# Side-chain replacements in a nanobody against a putative zinc ribbon protein

The target was a putative zinc ribbon domain-containing protein. Its site consisted mostly of a helical surface, mixing hydrophobic and charged side chains, together with a short strand and nearby loops.

Target sequence: MMKICIACGMPMSQAADFPDGDESKDYCVYCARPDGMMQSYPEKLEGTVAFLMRTQGFDEKAAREVAVRTLAQLPAWKAVRSE

Starting nanobody (VHH) sequence: QVQLQESGGGLVQPGGSLRLSCAASGFTIGDDDMYWVRQAPEKGLEWVSTIFADSTGTYYKDSVKGRFTVSRDNAKNTLYLQMNSLKPEDAAQYYCAKLAGYFNGGDNSTNVFDYRGQGTQVTVSS

Structure prediction before any mutation:
């Protein structure tokens, strides 16, 4: 039985994929804060922007546009509204 | 098997034009956001352009805006990059890619782009 991280889409098949091995969570260890709680949308957004810039050569503006689009497709972020 | 095959590169003079093609097999190209990236010798990967799955959004690196146009033909399962007004700094190996992984900040084995072909070389010389 495999859960899919609501915050990033990663399949979670092993206890190590869950924060502190807690398989009751619906988000993965990489989308958790150090205390085990899920990252906020701003935290996840900024981390994704930085990742795209570091690894894929995006400029910040483009990285942000892609990050917003990509996160909007995930269950954790579908309800996030622009103010 | 999922495959991407780039073509259309070549040698052009500054100011010239090329159209790159990316033929997809093993998946429907219109179902995914698609990306063009490039790599010059001794440089890291550099994002160039993105086209969203629904074709409602296209995005470009600032240095290519107005000169490059990304598009796709879903009937031919092919992505295109029309490159006009080419400059020496555009010379690179060009790859198309799709997002296959996830953005979570895990180790480097969590690839954002799973599928890249061999690329196609664009050379701009006077």
């Amino acid at each position: 039985m495999m859960k899919i991280c609501i915050a990033c889409g990663m399949p979670m098949s092993q206890a190590a994929d869950f924060p502190d091995g807690d398989e009751s969570k619906d988000y993965c260890v990489y989308c958790a804060r150090p205390d085990g709680m899920m990252q906020s949308y701003p935290e996840k957004l900024e981390g994704t922007v930085a990742f795209l810039m570091r690894t894929q050569g995006f400029d910040e503006k483009a990285a942000r546009e892609v990050a917003v689009r990509t996160l909007a497709q995930l269950p954790a972020w579908k309800a996030v509204r622009s103010e | 098997q999922v495959q991407l095959q780039e073509s259309g590169g070549g040698l052009v003079q500054p100011g010239g034009s090329l159209r790159l093609s990316c033929a997809a097999s093993g998946f429907t190209i219109g179902d995914d956001d698609m990306y063009w990236v490039r790599q010059a010798p001794e440089k890291g990967l550099e994002w160039v352009s993105t086209i969203f799955a629904d074709s409602t959004g296209t995005y470009y690196k600032d240095s290519v805006k107005g000169r490059f146009t990304v598009s796709r033909d879903n009937a031919k399962n092919t992505l295109y990059l029309q490159m006009n007004s080419l400059k020496p700094e555009d010379a690179a190996q060009y790859y198309c890619a799709k997002l296959a992984g996830y953005f979570n900040g895990g180790d480097n084995s969590t690839n954002v782009f799973d599928y890249r072909g061999q690329g196609t070389q664009v050379t701009v010389s006077s």

Numbering is sequential along each chain and follows no antibody scheme. At the start, the binder's CDR3 loop lay against target residues including Met10, Tyr30 and Phe51, while CDR1, CDR2 and the framework met the region around target Phe58, Val66 and Arg69.

All structures and outcomes were computed from predictions of the binding interface, not measured. Each design was built on, and compared with, the best so far, called the reference.

## Asp33Met and Thr50Tyr

Asp33Met in CDR1 with Thr50Tyr in CDR2 reduced predicted binding. Binder Asp33 had formed a salt bridge with target Arg69, while Thr50 had only grazed target Phe58. The variant could not be placed reliably, so lost charge pairing and crowding by tyrosine remained conjectures. The starting design stayed the reference.

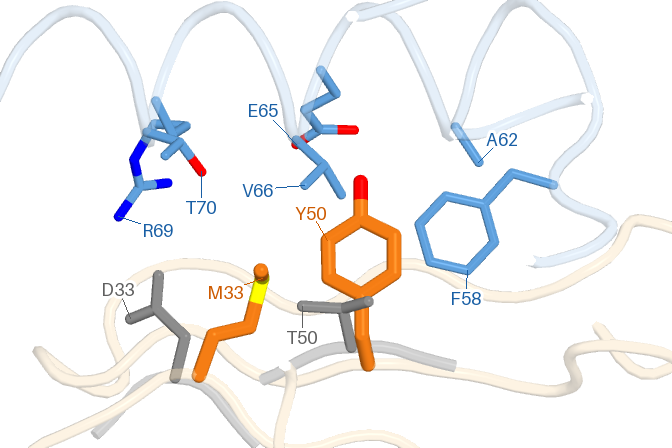
Thr50Tyr and Asp33Met near target Phe58, Val66 and Arg69, with old side chains gray, new ones orange and target residues blue. Only one of the repeated predictions is pictured each time, with dashes for its possible hydrogen bonds; a bond that most other predictions lack is treated as absent in the text.

## Phe52Asp and Asn104Trp

With Phe52Asp in CDR2 and Asn104Trp in CDR3, the modelled interface deteriorated. The phenylalanine had rested against target Arg69, and the asparagine against target Cys8 and Tyr30. Aspartate can in principle pair with arginine, but no dependable model of the complex emerged to show this.

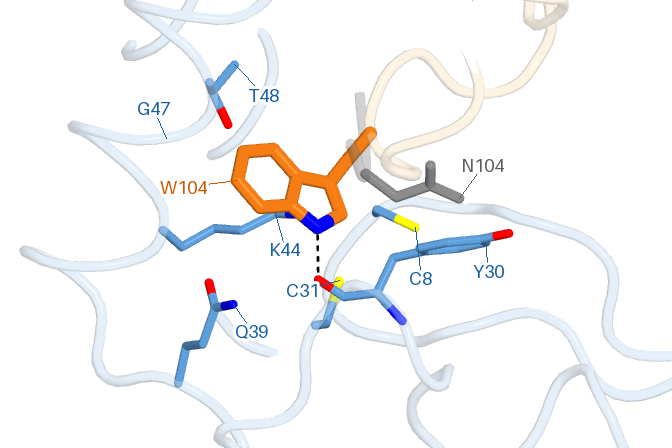
Asn104Trp near target Cys8, Tyr30 and Lys44.

## Phe52Tyr and Val112His

The design carrying Phe52Tyr and the CDR3 replacement Val112His was inferior by the score. Both replacements added polarity at packing positions, facing target Arg69 and Phe51 respectively. Burying polar groups may have been costly, but the new binding geometry was uncertain.

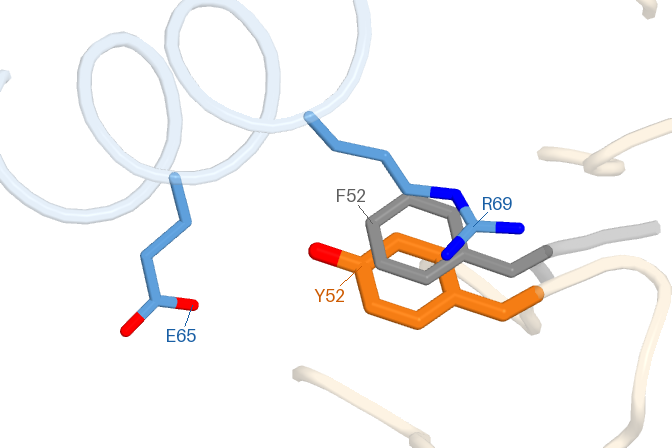
Phe52Tyr beside target Glu65 and Arg69.

## Ile29Phe and Gly57Thr

Ile29Phe in CDR1 and Gly57Thr in CDR2 improved predicted binding, and both were carried forward. Neither position touched the target consistently, before or after. Elsewhere, binder Trp47 gained packing against target Asp59, and binder Tyr59 against target Lys61 and Ala62. The benefit may therefore have been indirect, through loop shape, and could not be assigned to either replacement alone.

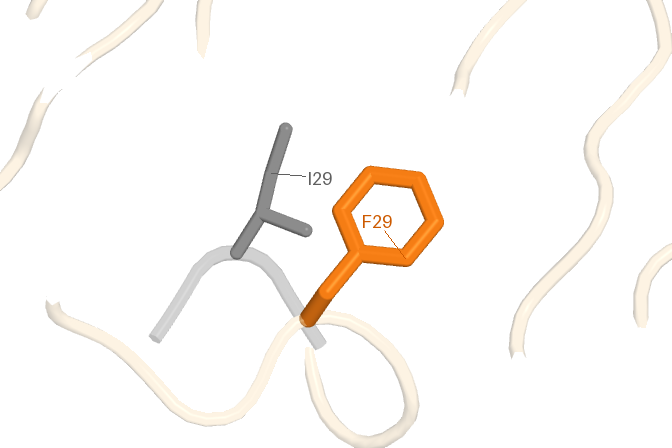
Ile29Phe, with no target residue near enough to be drawn.

## Phe103Ser

Phe103Ser, in CDR3, was predicted to weaken binding. The phenyl ring had nestled among target Thr48, Phe51, Leu52 and Thr70, whereas serine only brushed target Cys8, Lys44 and Thr48. Binder Phe52, Tyr59 and Asn104 also lost some packing. A small polar side chain apparently could not fill this largely nonpolar pocket.

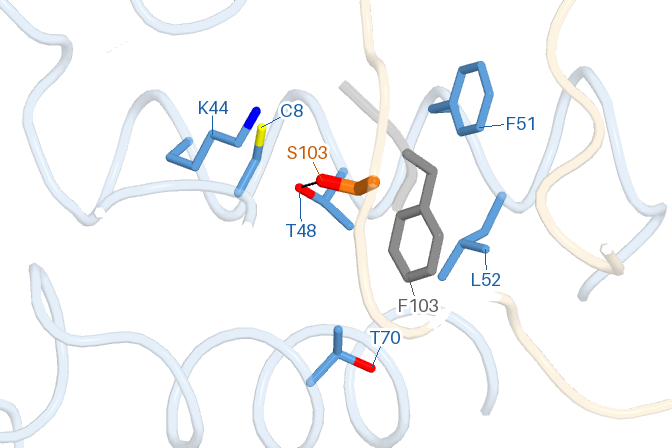
Phe103Ser among target Thr48, Phe51, Leu52 and Thr70.

## Gly101Glu and Ser109Asn

After Gly101Glu and Ser109Asn, both in CDR3, the modelled interface improved, making this design the reference. Position 101 still had no stable target contact, position 109 still skimmed target Phe51, and binder Phe103 lost its packing against target Thr48. The contacts did not explain the gain.

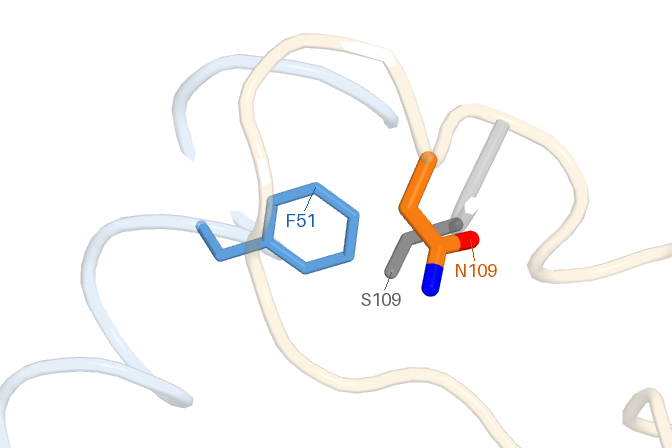
Ser109Asn beside target Phe51.

## Phe103His and Asn104Trp

Phe103His with Asn104Trp greatly reduced predicted binding. Histidine kept contact with target Thr70 and made a main-chain hydrogen bond with target Cys8, but left Phe51 and Leu52. Tryptophan merely grazed target Phe51, giving up the asparagine's packing against target Cys8 and Tyr30 and its backbone hydrogen bond to target Lys44. Histidine was probably too polar for the pocket, though its effect was not isolated.

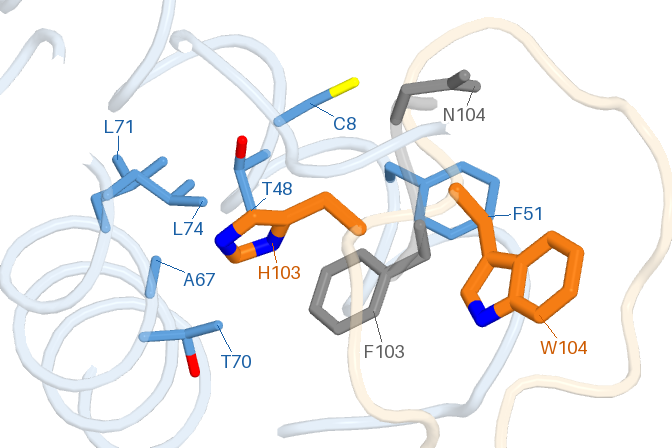
Phe103His and Asn104Trp near target Cys8, Phe51 and Thr70.

## Phe103Val and Asn104Met

Combining Phe103Val and Asn104Met gave a design far inferior by the score. Valine reached target Phe51 and Thr70 but not Leu52. Methionine lay against target Met10 in place of the asparagine's contacts, including its hydrogen bond. Hydrophobic character alone seemed insufficient at this pair of positions.

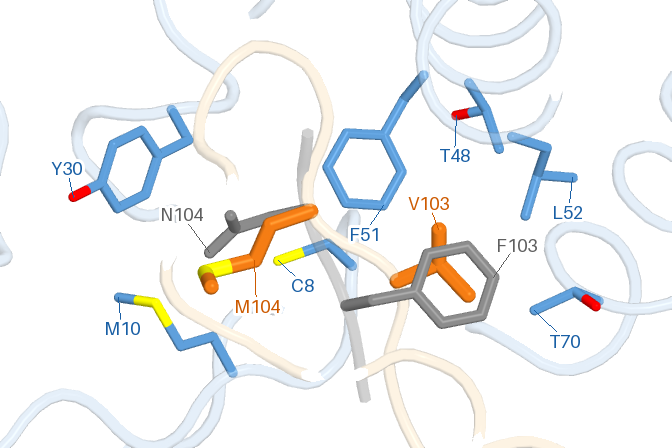
Phe103Val and Asn104Met among target Met10, Tyr30, Phe51 and Leu52.

## Tyr102Phe and Gly105Leu

The CDR3 replacements Tyr102Phe and Gly105Leu were predicted to weaken binding. Without its hydroxyl, the ring stayed on target Gly9 and Pro11 but lost Met10. Leucine packed against target Phe51, which glycine had scarcely reached, and binder Asn108 gained a hydrogen bond to target Arg54. These additions perhaps failed to offset poorer strand contact or the loss of glycine's flexibility.

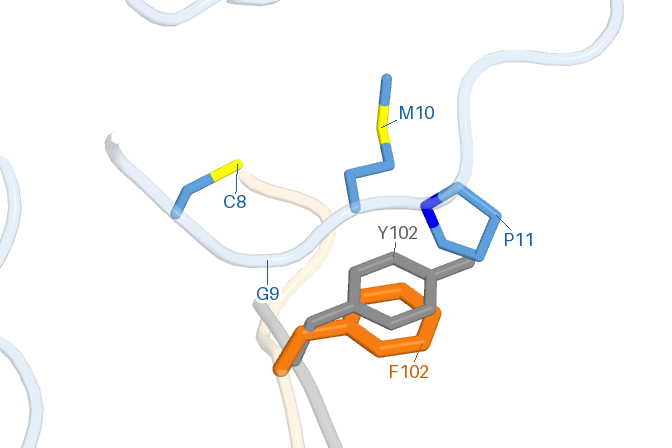
Tyr102Phe against target Gly9, Met10 and Pro11.

## Tyr35Ser and Thr50Trp

With Tyr35Ser in CDR1 and Thr50Trp in CDR2, predicted binding was sharply reduced. The tyrosine had covered target Phe58 and Val66, with the threonine at the edge of Phe58. Added bulk at position 50 presumably could not stand in for the missing ring, although the complex was too uncertain to inspect.

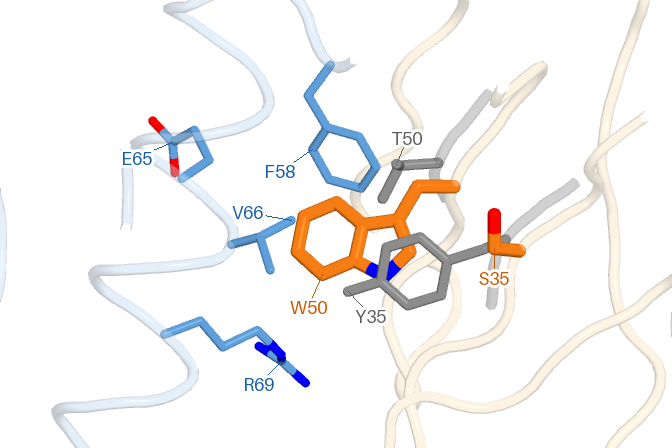
Thr50Trp and Tyr35Ser near target Phe58 and Val66.

## Phe103Gly

Phe103Gly made the modelled interface deteriorate severely. Packing against target Phe51, Leu52 and Thr70 gave way to a glancing contact with target Cys8, and binder Asn104 came off target Tyr30. This single replacement suggested that the ring both filled the pocket and positioned its neighbor.

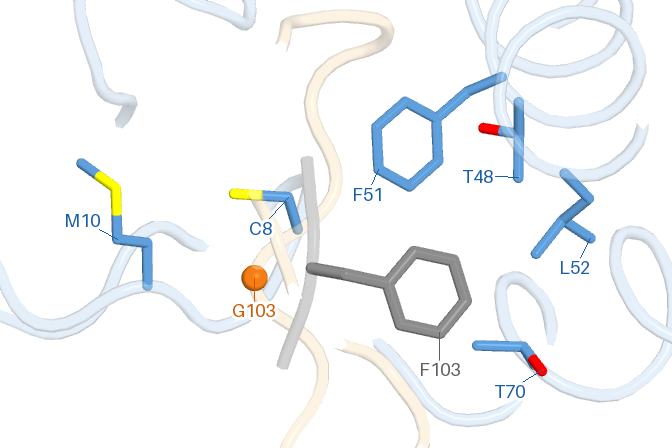
Phe103Gly near target Cys8, Phe51, Leu52 and Thr70.

## Phe103Asp

Phe103Asp was predicted to weaken binding greatly. Aspartate kept none of the ring's contacts and formed no lasting ones of its own, while binder Tyr35 lost target Val66. A carboxylate is costly to remove from water, which probably kept it out of the pocket.

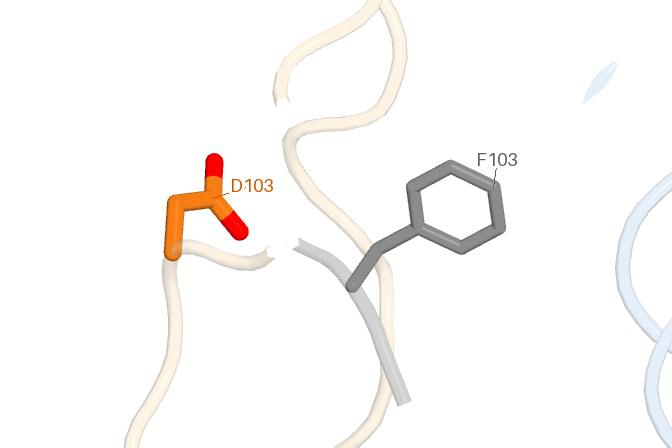
Phe103Asp, with the old binder overlaid on the new pose and no target residue close enough to be drawn.

## Gly106Asp

Gly106Asp, in CDR3, was superior by the score and entered the reference. Glycine had lightly touched target Tyr30 and Phe51, whereas aspartate packed against Tyr30. No salt bridge appeared, so the gain plausibly came from a short side chain settling against the ring, or from a steadier loop.

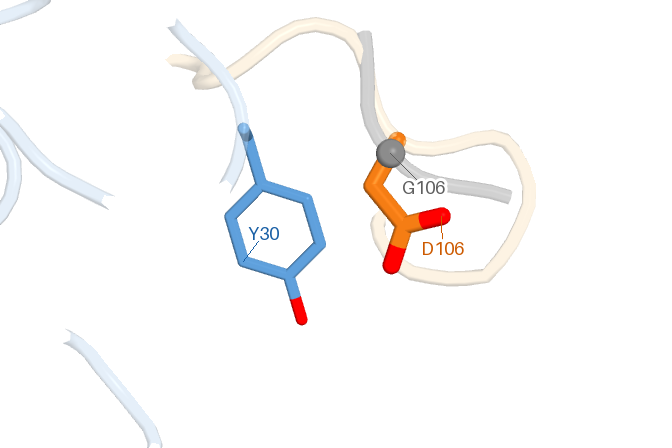
Gly106Asp beside target Tyr30.

## Asp106Glu and Asn109Phe

Asp106Glu together with Asn109Phe reduced predicted binding. Glutamate still lay against target Tyr30, and position 109 remained on the fringe of target Phe51. However, binder Asn104 and Thr110 lost their backbone hydrogen bonds to target Lys44 and Gln56 respectively, and Thr110 left target Thr55. The larger side chains may have shifted the loop.

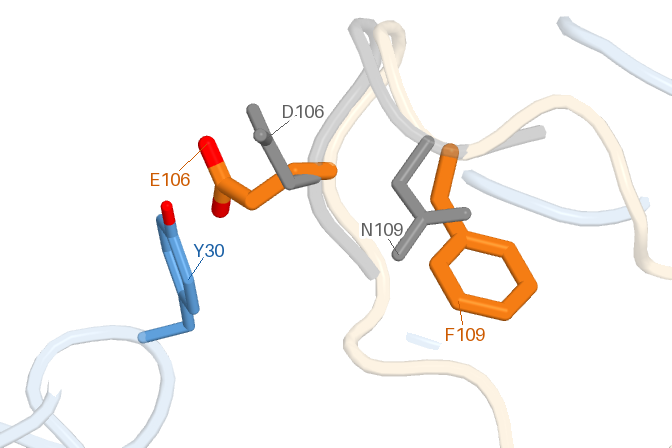
Asp106Glu and Asn109Phe with target Tyr30.

## Gly105Trp and Asp107Ile

Under Gly105Trp and Asp107Ile, both in CDR3, the modelled interface deteriorated greatly. Tryptophan spread across target Tyr30, Lys44, Thr48 and Phe51, but isoleucine offered nothing in place of the aspartate's salt bridge with target Arg54. Binder Asn104 also lost target Met10 and Tyr30. Displacement of that neighbor, the missing charge pair, or both could have outweighed the new packing.

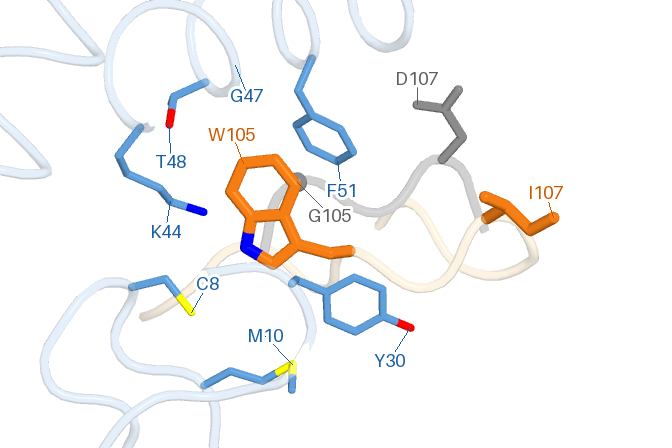
Gly105Trp and Asp107Ile with target Tyr30, Lys44, Thr48 and Phe51.

## Tyr35Gly and Asn104Gln

The design with Tyr35Gly and Asn104Gln was far inferior by the score. Glycine removed the ring covering target Phe58 and Val66, and glutamine lengthened a residue fitted against target Met10, Tyr30 and Lys44. With no trustworthy placement of the variant, their effects could not be separated.

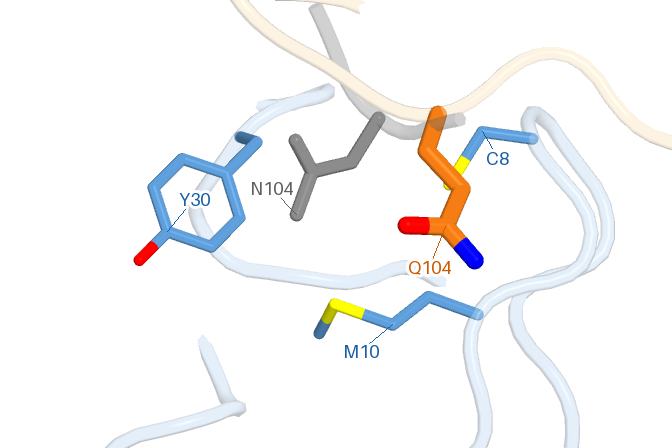
Asn104Gln overlaid on the earlier design's pose, near target Cys8, Met10 and Tyr30.

## Phe52Asn

Phe52Asn was predicted to weaken binding. Packing against target Arg69 disappeared, and asparagine found no steady partner. Binder Leu99 gained contact with target Val66 and binder Asp106 a hydrogen bond to target Tyr30, but binder Asp33 now sat near the like-charged target Glu65. A phenyl face probably suited the flat, cationic end of arginine better than a short amide did.

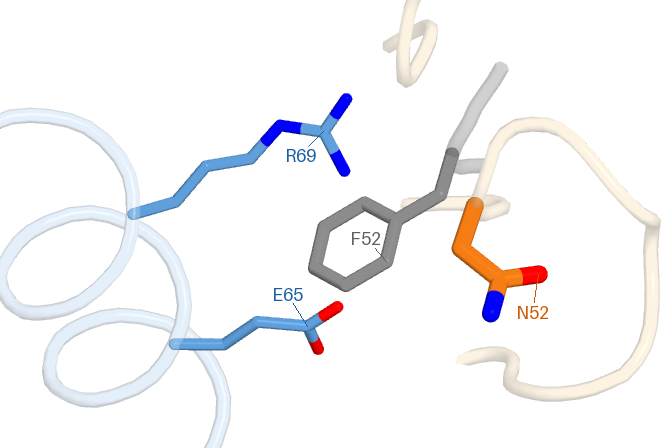
Phe52Asn beside target Glu65 and Arg69.

## Asn104Gly and Asp107Gly

Asn104Gly and Asp107Gly together sharply reduced predicted binding. Position 104 gave up target Met10, Tyr30 and Lys44 for a faint touch on Phe51, and the salt bridge to target Arg54 vanished. Binder Thr110 also released target Thr55 and Gln56, suggesting that the glycines loosened the loop as well as removing contacts.

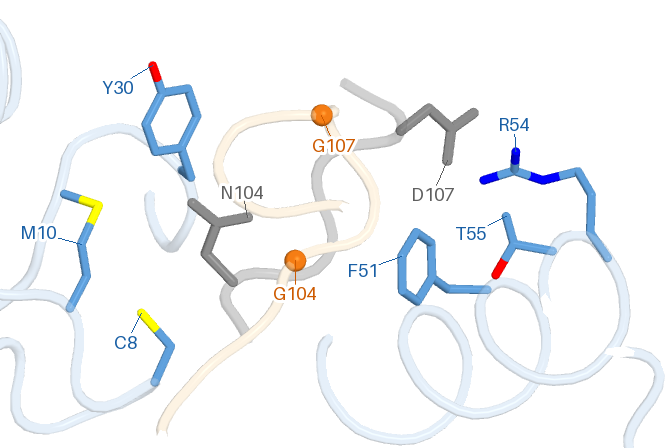
Asn104Gly and Asp107Gly near target Met10, Tyr30, Phe51 and Arg54.

## Ile29Phe, Gly57Thr, Gly101Glu, Gly106Asp and Ser109Asn together

The best design overall carried these five replacements and was far superior to the start by the score, with a confidently predicted interface.

Final sequence: QVQLQESGGGLVQPGGSLRLSCAASGFTFGDDDMYWVRQAPEKGLEWVSTIFADSTTTYYKDSVKGRFTVSRDNAKNTLYLQMNSLKPEDAAQYYCAKLAEYFNGDDNNTNVFDYRGQGTQVTVSS

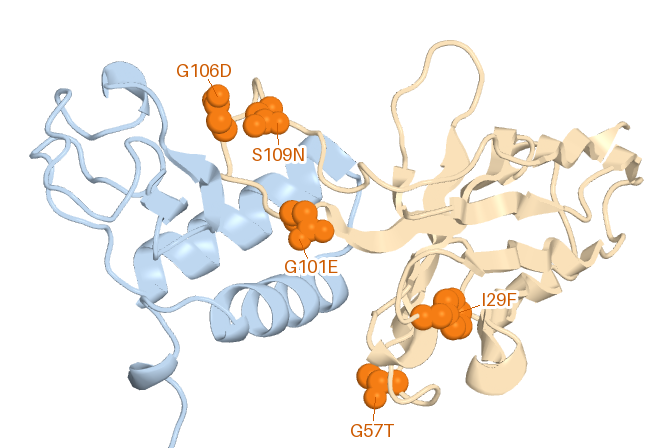
The whole final complex, with the target pale blue, the binder pale orange and side chains differing from the start as orange spheres.

## What the target wanted from a binder

The predictions most clearly favored a large, nonpolar aromatic ring at binder position 103, among target Thr48, Phe51, Leu52 and Thr70. Single replacements also supported binder Phe52 against target Arg69 and binder Asp106 against target Tyr30.

Paired replacements gave less direct support to aromatic binder residues Tyr35, over target Phe58 and Val66, and Tyr102, along the target strand. The same held for the binder's compact, polar Asn104, and for its acidic Asp33 and Asp107 opposite target Arg69 and Arg54. Positions with little or no contact also mattered, possibly by shaping the loops.

The predictions disfavored small, polar or charged residues at binder position 103 and more polar ones at 52. Designs that removed either aspartate's salt bridge, or added bulk at binder positions 50, 104 or 105, were also inferior, even where the larger side chain made new contacts.